Side-chain replacements in a minibinder against an SRPBCC family protein

A loop phenylalanine marked the binding site on this SRPBCC family protein from Planctomycetota, together with polar strand residues and a largely hydrophobic helical surface. The binder had 68 residues. All structures and effects on binding were computed, not measured.

Target sequence: MRIELEKNIAAPVETVFALATDFATMDKRISGVVRVEMLTEGPVGVGTRFSETRVTFGKEHAETMEVTAFEKNKRVGLLAGGCGCRYDSGFEFEPTESGTRVKLFIVATPQTLMARLMTPVGWLMKPTMRKMIEQDLEDLRIACEGKQAEAASA

Starting binder: MSRRARRAIFIFVLGYLMLREMMGYTPREAFEILRRLLRRPYSSTPEERRVFRRAMRAGREILREDER

Predicted complex (target, then binder):
């Protein structure tokens, strides 16, 4: 299963990347995240781990995320696992004349026979996941453009 | 029972197991989540709506057994 989304954000790539990778405070800007706990210390980079809690269908679910790629102002990759699947996700950032183009991807790869049999359930869940990620990108856009507006007025 | 209905019921059963066993939903919560999720792909034609209703009948039987 693969989800790809794209968003244009009216803010410099440095602002967008900084907010997109500030995992410790993501619950303050991403409305779908109710809690974040950093599991590693130090600057964000490859090997950074955190627990992200979201509400799905009325219940909290925590997922452990690990940064697997980190190229300042260009991309960040994340890895999670669950229900016999490997989840590879990430953001790619490209400066544009009007701001930044952000591409988000999520790829779910079954790792067990049972997870392969569950593929039709994954298809059923895909629109719900897509909607959640669309909201995350919109929340990111609002935060980035709000921060840009503050900087301009200072 | 048609092949489409058997497939819809199979998807319900797999989704129900995931929601109940892996994600910790109650029987009623799992049923209602799947009812909402299955309605969309089975709602465009009269045949699809019949398949949906058949899957929900089977799903209510599963719910009743699980709540026992």
């Amino acid at each position: 299963m693969r989800i790809e989304l794209e968003k244009n954000i009216a803010a410099p790539v440095e602002t967008v990347f900084a907010l997109a990778t500030d995992f410790a405070t993501m619950d303050k800007r991403i409305s779908g995240v109710v809690r974040v706990e950093m599991l590693t210390e130090g600057p964000v980079g490859v090997g950074t781990r955190f627990s992200e809690t979201r509400v799905t269908f009325g219940k909290e679910h925590a997922e452990t995320m690990e940064v697997t790629a980190f190229e300042k102002n260009k991309r960040v990759g994340l890895l999670a696992g669950g229900c016999g699947c490997r989840y590879d996700s990430g953001f790619e950032f490209e400066p544009t004349e009007s701001g930044t183009r952000v591409k988000l991807f999520i790829v779910a790869t079954p790792q067990t026979l049972m997870a392969r049999l569950m593929t039709p359930v994954g298809w059923l869940m895909k629109p719900t996941m897509r909607k959640m990620i669309e909201q995350d990108l919109e929340d990111l856009r609002i935060a980035c453009e709000g921060k840009q507006a503050e900087a301009a007025s200072a | 029972m048609s092949r489409r209905a058997r497939r819809a019921i199979f998807i319900f059963v797999l989704g129900y197991l995931m929601l109940r066993e892996m994600m910790g939903y109650t029987p009623r919560e799992a049923f209602e989540i799947l009812r909402r999720l299955l309605r969309r792909p089975y709602s465009s034609t009269p045949e699809e709506r019949r398949v949906f209703r058949r899957a929900m009948r089977a799903g209510r039987e599963i719910l009743r057994e699980d709540e026992r």

Initially, binder helix 1 lay against target Met118, Pro120, Val121, Cys83 and His61, while helix 2 met Phe57, Lys59 and Leu124. Each candidate was made from, and compared with, the best design so far, called the incumbent. Replacements always refer to the binder.

Candidate 1. Gly15Ala changed a helix 1 residue that grazed target Val121. Tyr25Asn changed a loop residue that packed against target Phe57, Lys59 and His61 and hydrogen-bonded to His61 and the Thr56 backbone. The pair was expected to reduce affinity sharply. No reliable binding pose emerged, possibly because asparagine could not fill the ring's place.

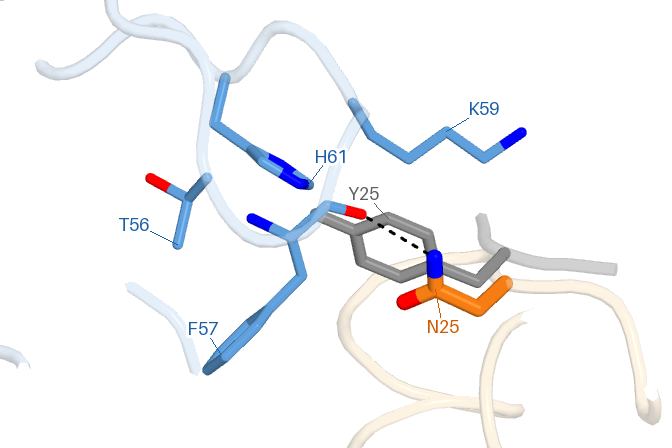
Tyr25Asn is shown near target Thr56, Phe57, Lys59 and His61, with the old side chain gray, the new one orange and target residues blue. Throughout, dashed lines are the polar contacts of just the one model drawn; a bond that most other predictions lack is treated as absent in the text.

Candidate 2. Ile11Thr and Met22Gln altered helix 1 contacts with target Pro120 and Cys83, respectively, while Pro41Lys altered a helix 2 residue that skimmed Leu124. Together they were expected to enhance affinity, and this became the incumbent. Thr11 touched Pro120, Val121 and Leu124, Gln22 kept Cys83, and Lys41 packed against Leu124. Binder Met18 also reached Cys83, and binder Arg40 hydrogen-bonded to Thr128. Removing proline may have let helix 2 settle closer, although no replacement was isolated.

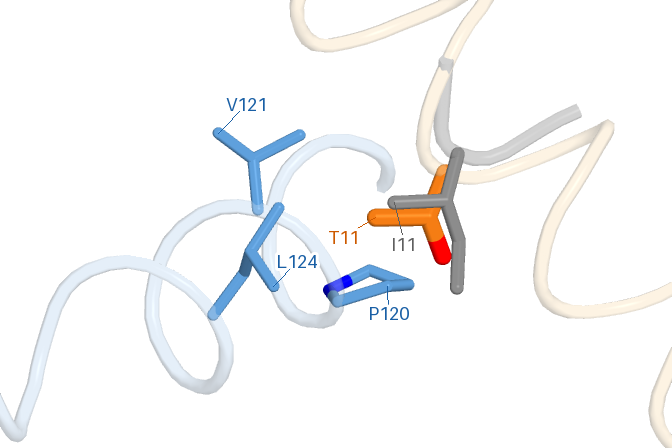
Ile11Thr is shown with target Pro120, Val121 and Leu124.

Candidate 3. Ser44Lys changed a loop residue without persistent target contact. Predicted affinity was essentially unchanged, and the incumbent stayed. The lysine likewise found no partner, suggesting that this position lay outside the interface.

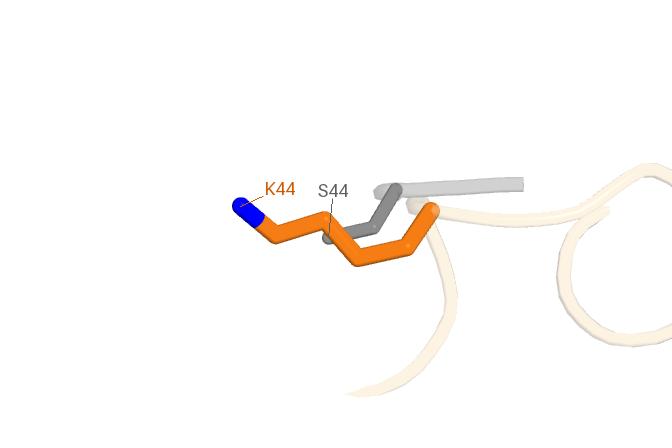
Ser44Lys is shown with no target residue close enough to draw.

Candidate 4. Leu14Ile in helix 1 and Ile33Leu in helix 2 changed residues resting on target Met118 and Phe57, respectively. A large loss of affinity was expected. Both contacts survived and Ile14 added Val121, but binder Leu37 lost Phe57. Because these isomers differ only in branching, the packing was probably sensitive to shape at one or both positions.

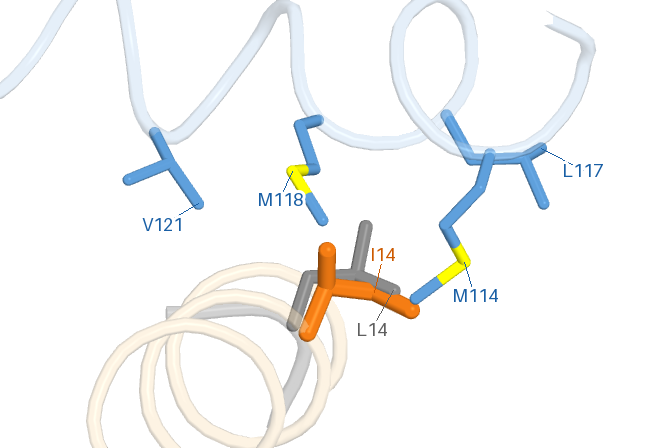
Leu14Ile is shown with target Met114, Leu117, Met118 and Val121.

Candidate 5. Tyr25Leu changed the tyrosine spanning target Thr56, Phe57, Lys59 and His61. Arg40Glu changed a helix 2 residue that touched Pro127 and hydrogen-bonded to Thr128 and the Leu124 backbone, and Arg68Gln changed the noncontacting terminus. The set was expected to hurt badly. Leu25 kept only Lys59, and neither Glu40 nor Gln68 engaged the target. Amid other shifts, the salt bridge from binder Glu29 to Lys59 disappeared. Leucine's inability to reproduce tyrosine's hydrogen bonds plausibly contributed.

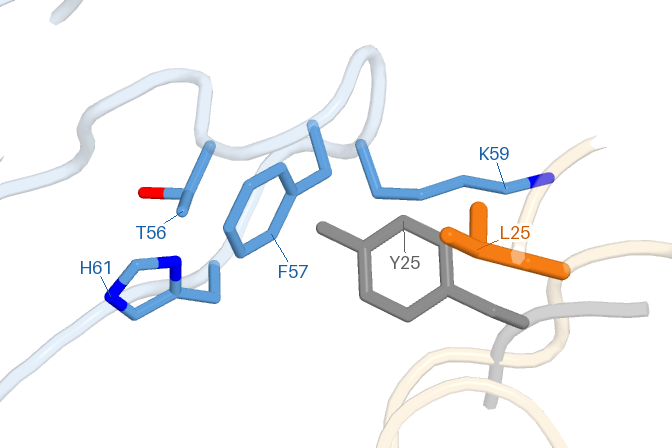
Tyr25Leu is shown with target Thr56, Phe57, Lys59 and His61.

Candidate 6. Arg7Phe changed a helix 1 residue that had no lasting target contact. It was expected to help and was carried forward. Phe7 packed against target Pro120 and Trp123, and binder Tyr42 also reached Trp123, although Thr11 lost Val121. An aromatic ring probably covered these nonpolar rings better than a flexible, charged arginine could.

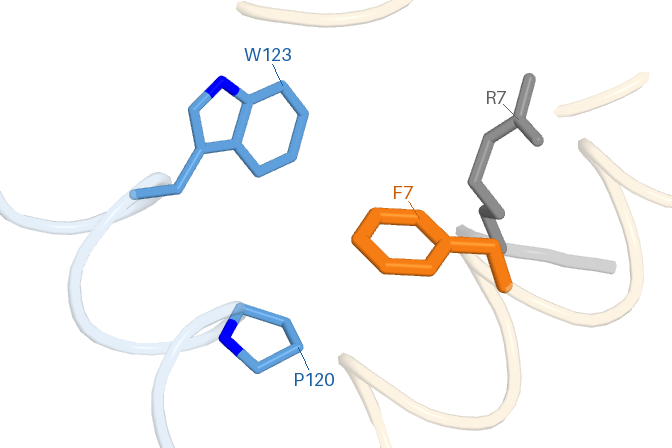
Arg7Phe is shown with target Pro120 and Trp123.

Candidate 7. Met18Phe changed a helix 1 residue lying on target Met118 and Val121. It came with Tyr25Asn at the Thr56-to-His61 patch and Lys41Ala, where lysine now touched Trp123, Leu124 and Pro127. Affinity was expected to fall, so the incumbent remained. Phe18 traded Val121 for Cys83, Asn25 touched Lys59 and hydrogen-bonded to the Phe57 backbone, and Ala41 kept only Trp123. The shorter side chains at 25 and 41 likely left target surface uncovered.

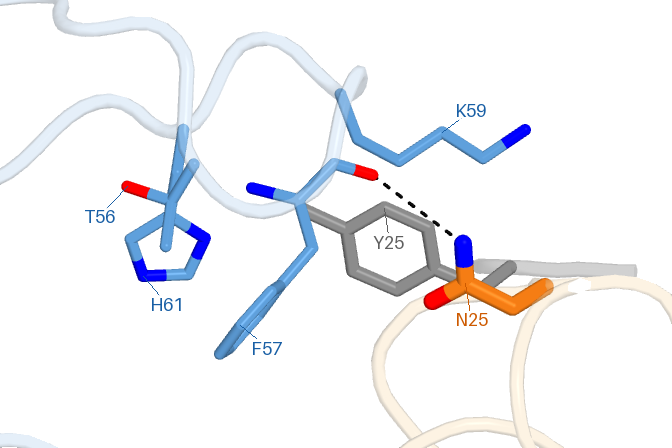
Tyr25Asn is shown with target Thr56, Phe57, Lys59 and His61.

Candidate 8. Tyr25Asp and Ile33Tyr changed residues that shared target Phe57, while Lys41Leu changed the contact with Trp123, Leu124 and Pro127. This combination was expected to reduce affinity severely. The model gave no dependable pose, so contacts could not identify a cause. Lost ring packing at 25 and crowding at 33 were both possible.

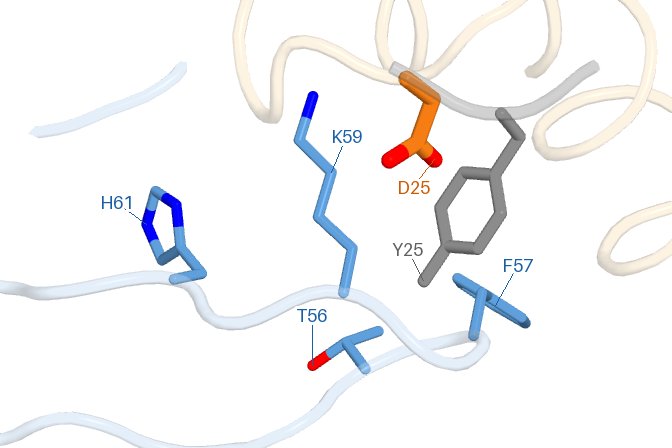
Tyr25Asp is shown near target Thr56, Phe57, Lys59 and His61.

Candidate 9. Thr11Phe and Met23Ser altered helix 1, where threonine met target Pro120 and Leu124 and methionine met His61. They were expected to hurt greatly. The binder could not be placed with confidence. Phenylalanine may have been too bulky against the target helix, or serine too short to reach His61.

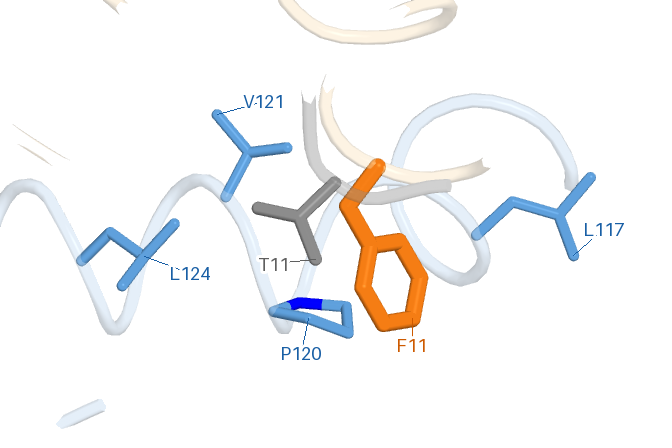
Thr11Phe is shown near target Leu117, Pro120, Val121 and Leu124.

Candidate 10. Gly15Ala changed the glycine grazing target Val121, and Arg40Ala changed the arginine engaging Leu124, Pro127 and Thr128. The pair was expected to enhance affinity and became the incumbent. Ala15 packed against Val121, whereas Ala40 made no sustained contact. The added methyl group may have filled a small gap, and alanine generally favors helices, but the contributions were not separated. The result suggested that Arg40's hydrogen bonds were dispensable and pointed to Tyr25Asn as the liability in candidate 1.

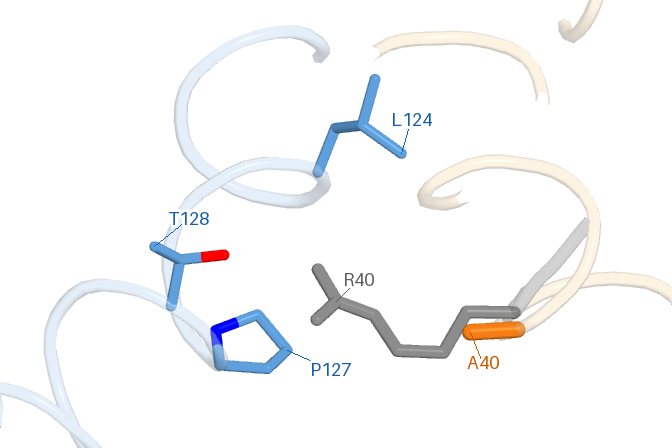
Arg40Ala is shown with target Leu124, Pro127 and Thr128.

Candidate 11. Leu38Phe changed a helix 2 contact with target Leu124. Lys41Ala removed a lysine that lay along Trp123, Leu124 and Pro127 and now hydrogen-bonded to the Trp123 backbone. Lower affinity was expected, and neither was kept. Phe38 retained Leu124, but Ala41 only brushed Trp123 and Leu124. Binder Phe7, Phe10 and Thr11 lost Trp123, Pro120 and Leu124, respectively, suggesting that the disturbance spread to helix 1.

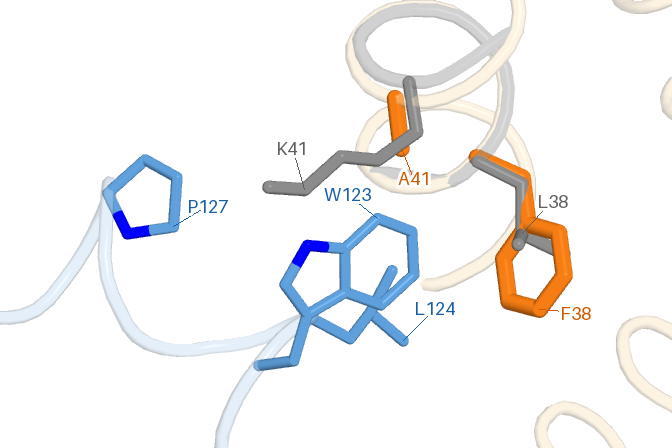
Lys41Ala and Leu38Phe are shown with target Trp123, Leu124 and Pro127.

Candidate 12. Thr11Ile and Ala15Met enlarged residues facing target Pro120 and Leu124, and Val121, respectively. The expected effect was a steep drop in affinity. Ile11 added Trp123, and Met15 added Leu124 and Met125. However, binder Phe10 lost Pro120, Tyr25 lost its packing against His61, and the Glu29 salt bridge broke. Since the starting design had accommodated Ile11, the methionine was the likelier wedge displacing the binder.

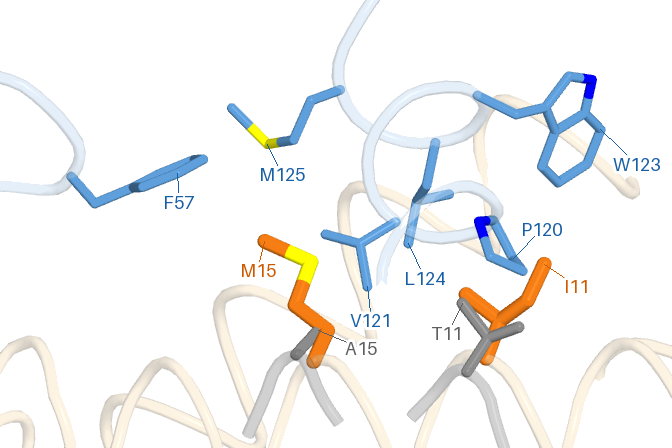
Thr11Ile and Ala15Met are shown with target Phe57, Pro120, Val121, Trp123, Leu124 and Met125.

Candidate 13. Gln22Val, Tyr25Asn and Ile33Asn changed residues touching target Cys83, the Thr56-to-His61 patch and Phe57, respectively. They were expected to hurt and were dropped. Val22 made only glancing contact with His61 and Cys83, Asn25 just hydrogen-bonded to the Phe57 backbone, and Asn33 stayed against Phe57. Small polar amides probably suited that aromatic ring less well than tyrosine and isoleucine.

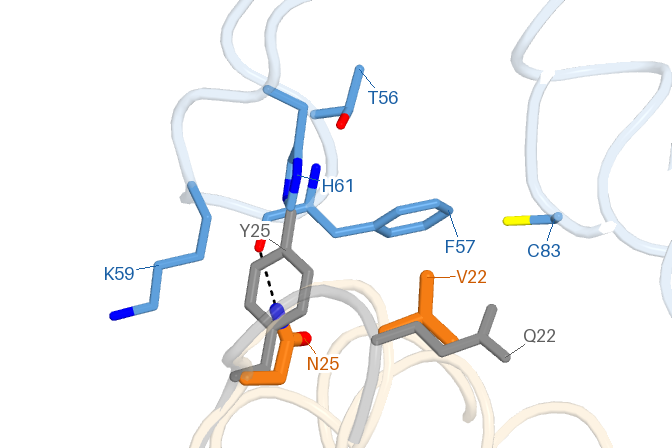
Tyr25Asn and Gln22Val are shown with target Thr56, Phe57, Lys59, His61 and Cys83.

Candidate 14. Lys41Ile alone changed the residue lying along target Trp123, Leu124 and Pro127. It was expected to reduce affinity substantially. Ile41 kept Trp123 and Leu124 but lost Pro127 and the hydrogen bond to the Trp123 backbone, while binder Tyr42 lost Trp123. Lysine apparently offered both a long carbon chain for packing and a terminal hydrogen-bond donor, a combination that isoleucine, alanine and leucine lack.

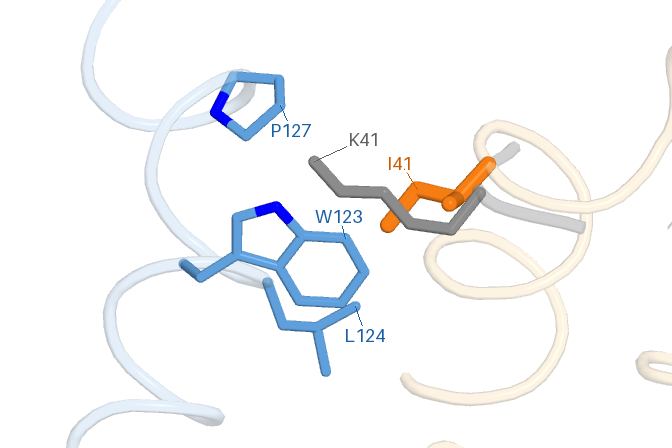
Lys41Ile is shown with target Trp123, Leu124 and Pro127.

Candidate 15. Met23Leu changed the contact with target His61, Lys41Pro the contact with Trp123, Leu124 and Pro127, and Tyr42Phe a loop residue beside Trp123. The three were expected to hurt considerably. Leu23 and Phe42 kept their partners, but Pro41 touched only Trp123, and the Glu29 salt bridge vanished. Losing the lysine was a likely cause, given candidate 14.

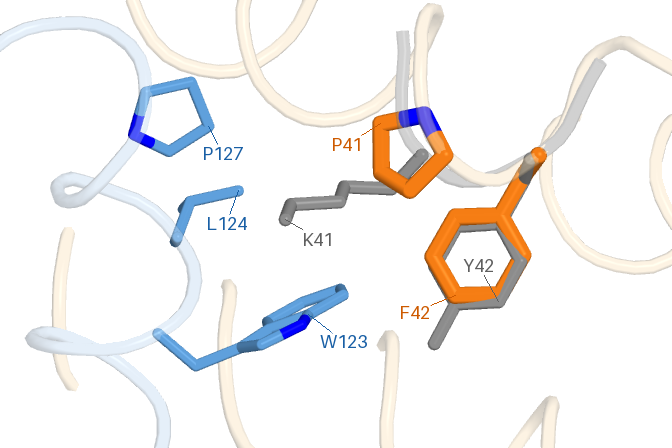
Lys41Pro and Tyr42Phe are shown with target Trp123, Leu124 and Pro127.

Candidate 16. Gln22His changed the helix 1 residue against target Cys83. It was expected neither to help nor to hurt appreciably, and the incumbent stood. His22 had no regular target contact, implying that the Cys83 contact contributed little.

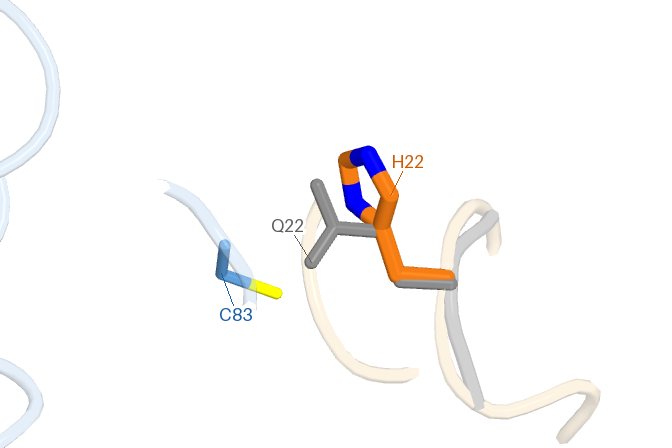
Gln22His is shown with target Cys83.

The best design was candidate 10, carrying Arg7Phe, Ile11Thr, Gly15Ala, Met22Gln, Arg40Ala and Pro41Lys. Its interface was modelled with confidence, and its expected affinity was far above that of the starting binder.

Final binder: MSRRARFAIFTFVLAYLMLREQMGYTPREAFEILRRLLRAKYSSTPEERRVFRRAMRAGREILREDER

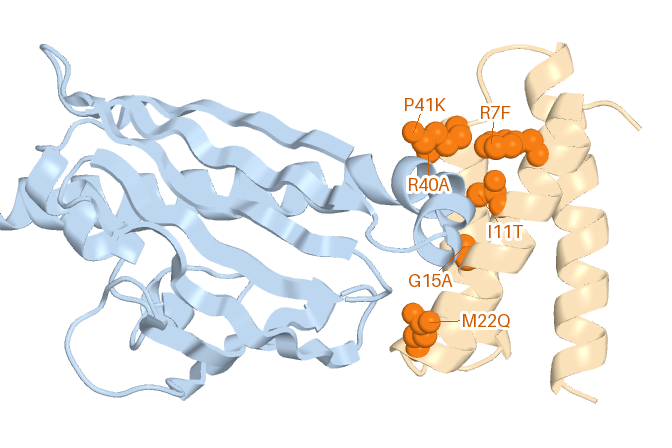
The final complex is shown with the target pale blue, the binder pale orange and side chains that differ from the start as orange spheres.

Along the target helix, the predictions favored an aromatic ring at binder position 7 against Pro120 and Trp123, and a long hydrogen-bond donor, lysine, at 41 across Trp123, Leu124 and Pro127. Both positions had support from single replacements. Evidence from combinations favored compact residues at 11 and 15, with Leu14, Met18 and Leu38 retained against Met118, Val121 and Leu124.

Around target Phe57, the predictions favored binder Tyr25 for both packing and hydrogen bonding, supported by Ile33, Leu37, Met23 against His61, and Glu29 paired with Lys59. Every candidate lacking Tyr25 was expected to bind more weakly, although each also carried other replacements. Positions 22 and 44 tolerated the single changes tried, and 40 did not appear to need a target contact. The predictions argued against bulk at 11 or 15, smaller residues at 25, shorter nonpolar residues at 41, and assuming that leucine and isoleucine are interchangeable.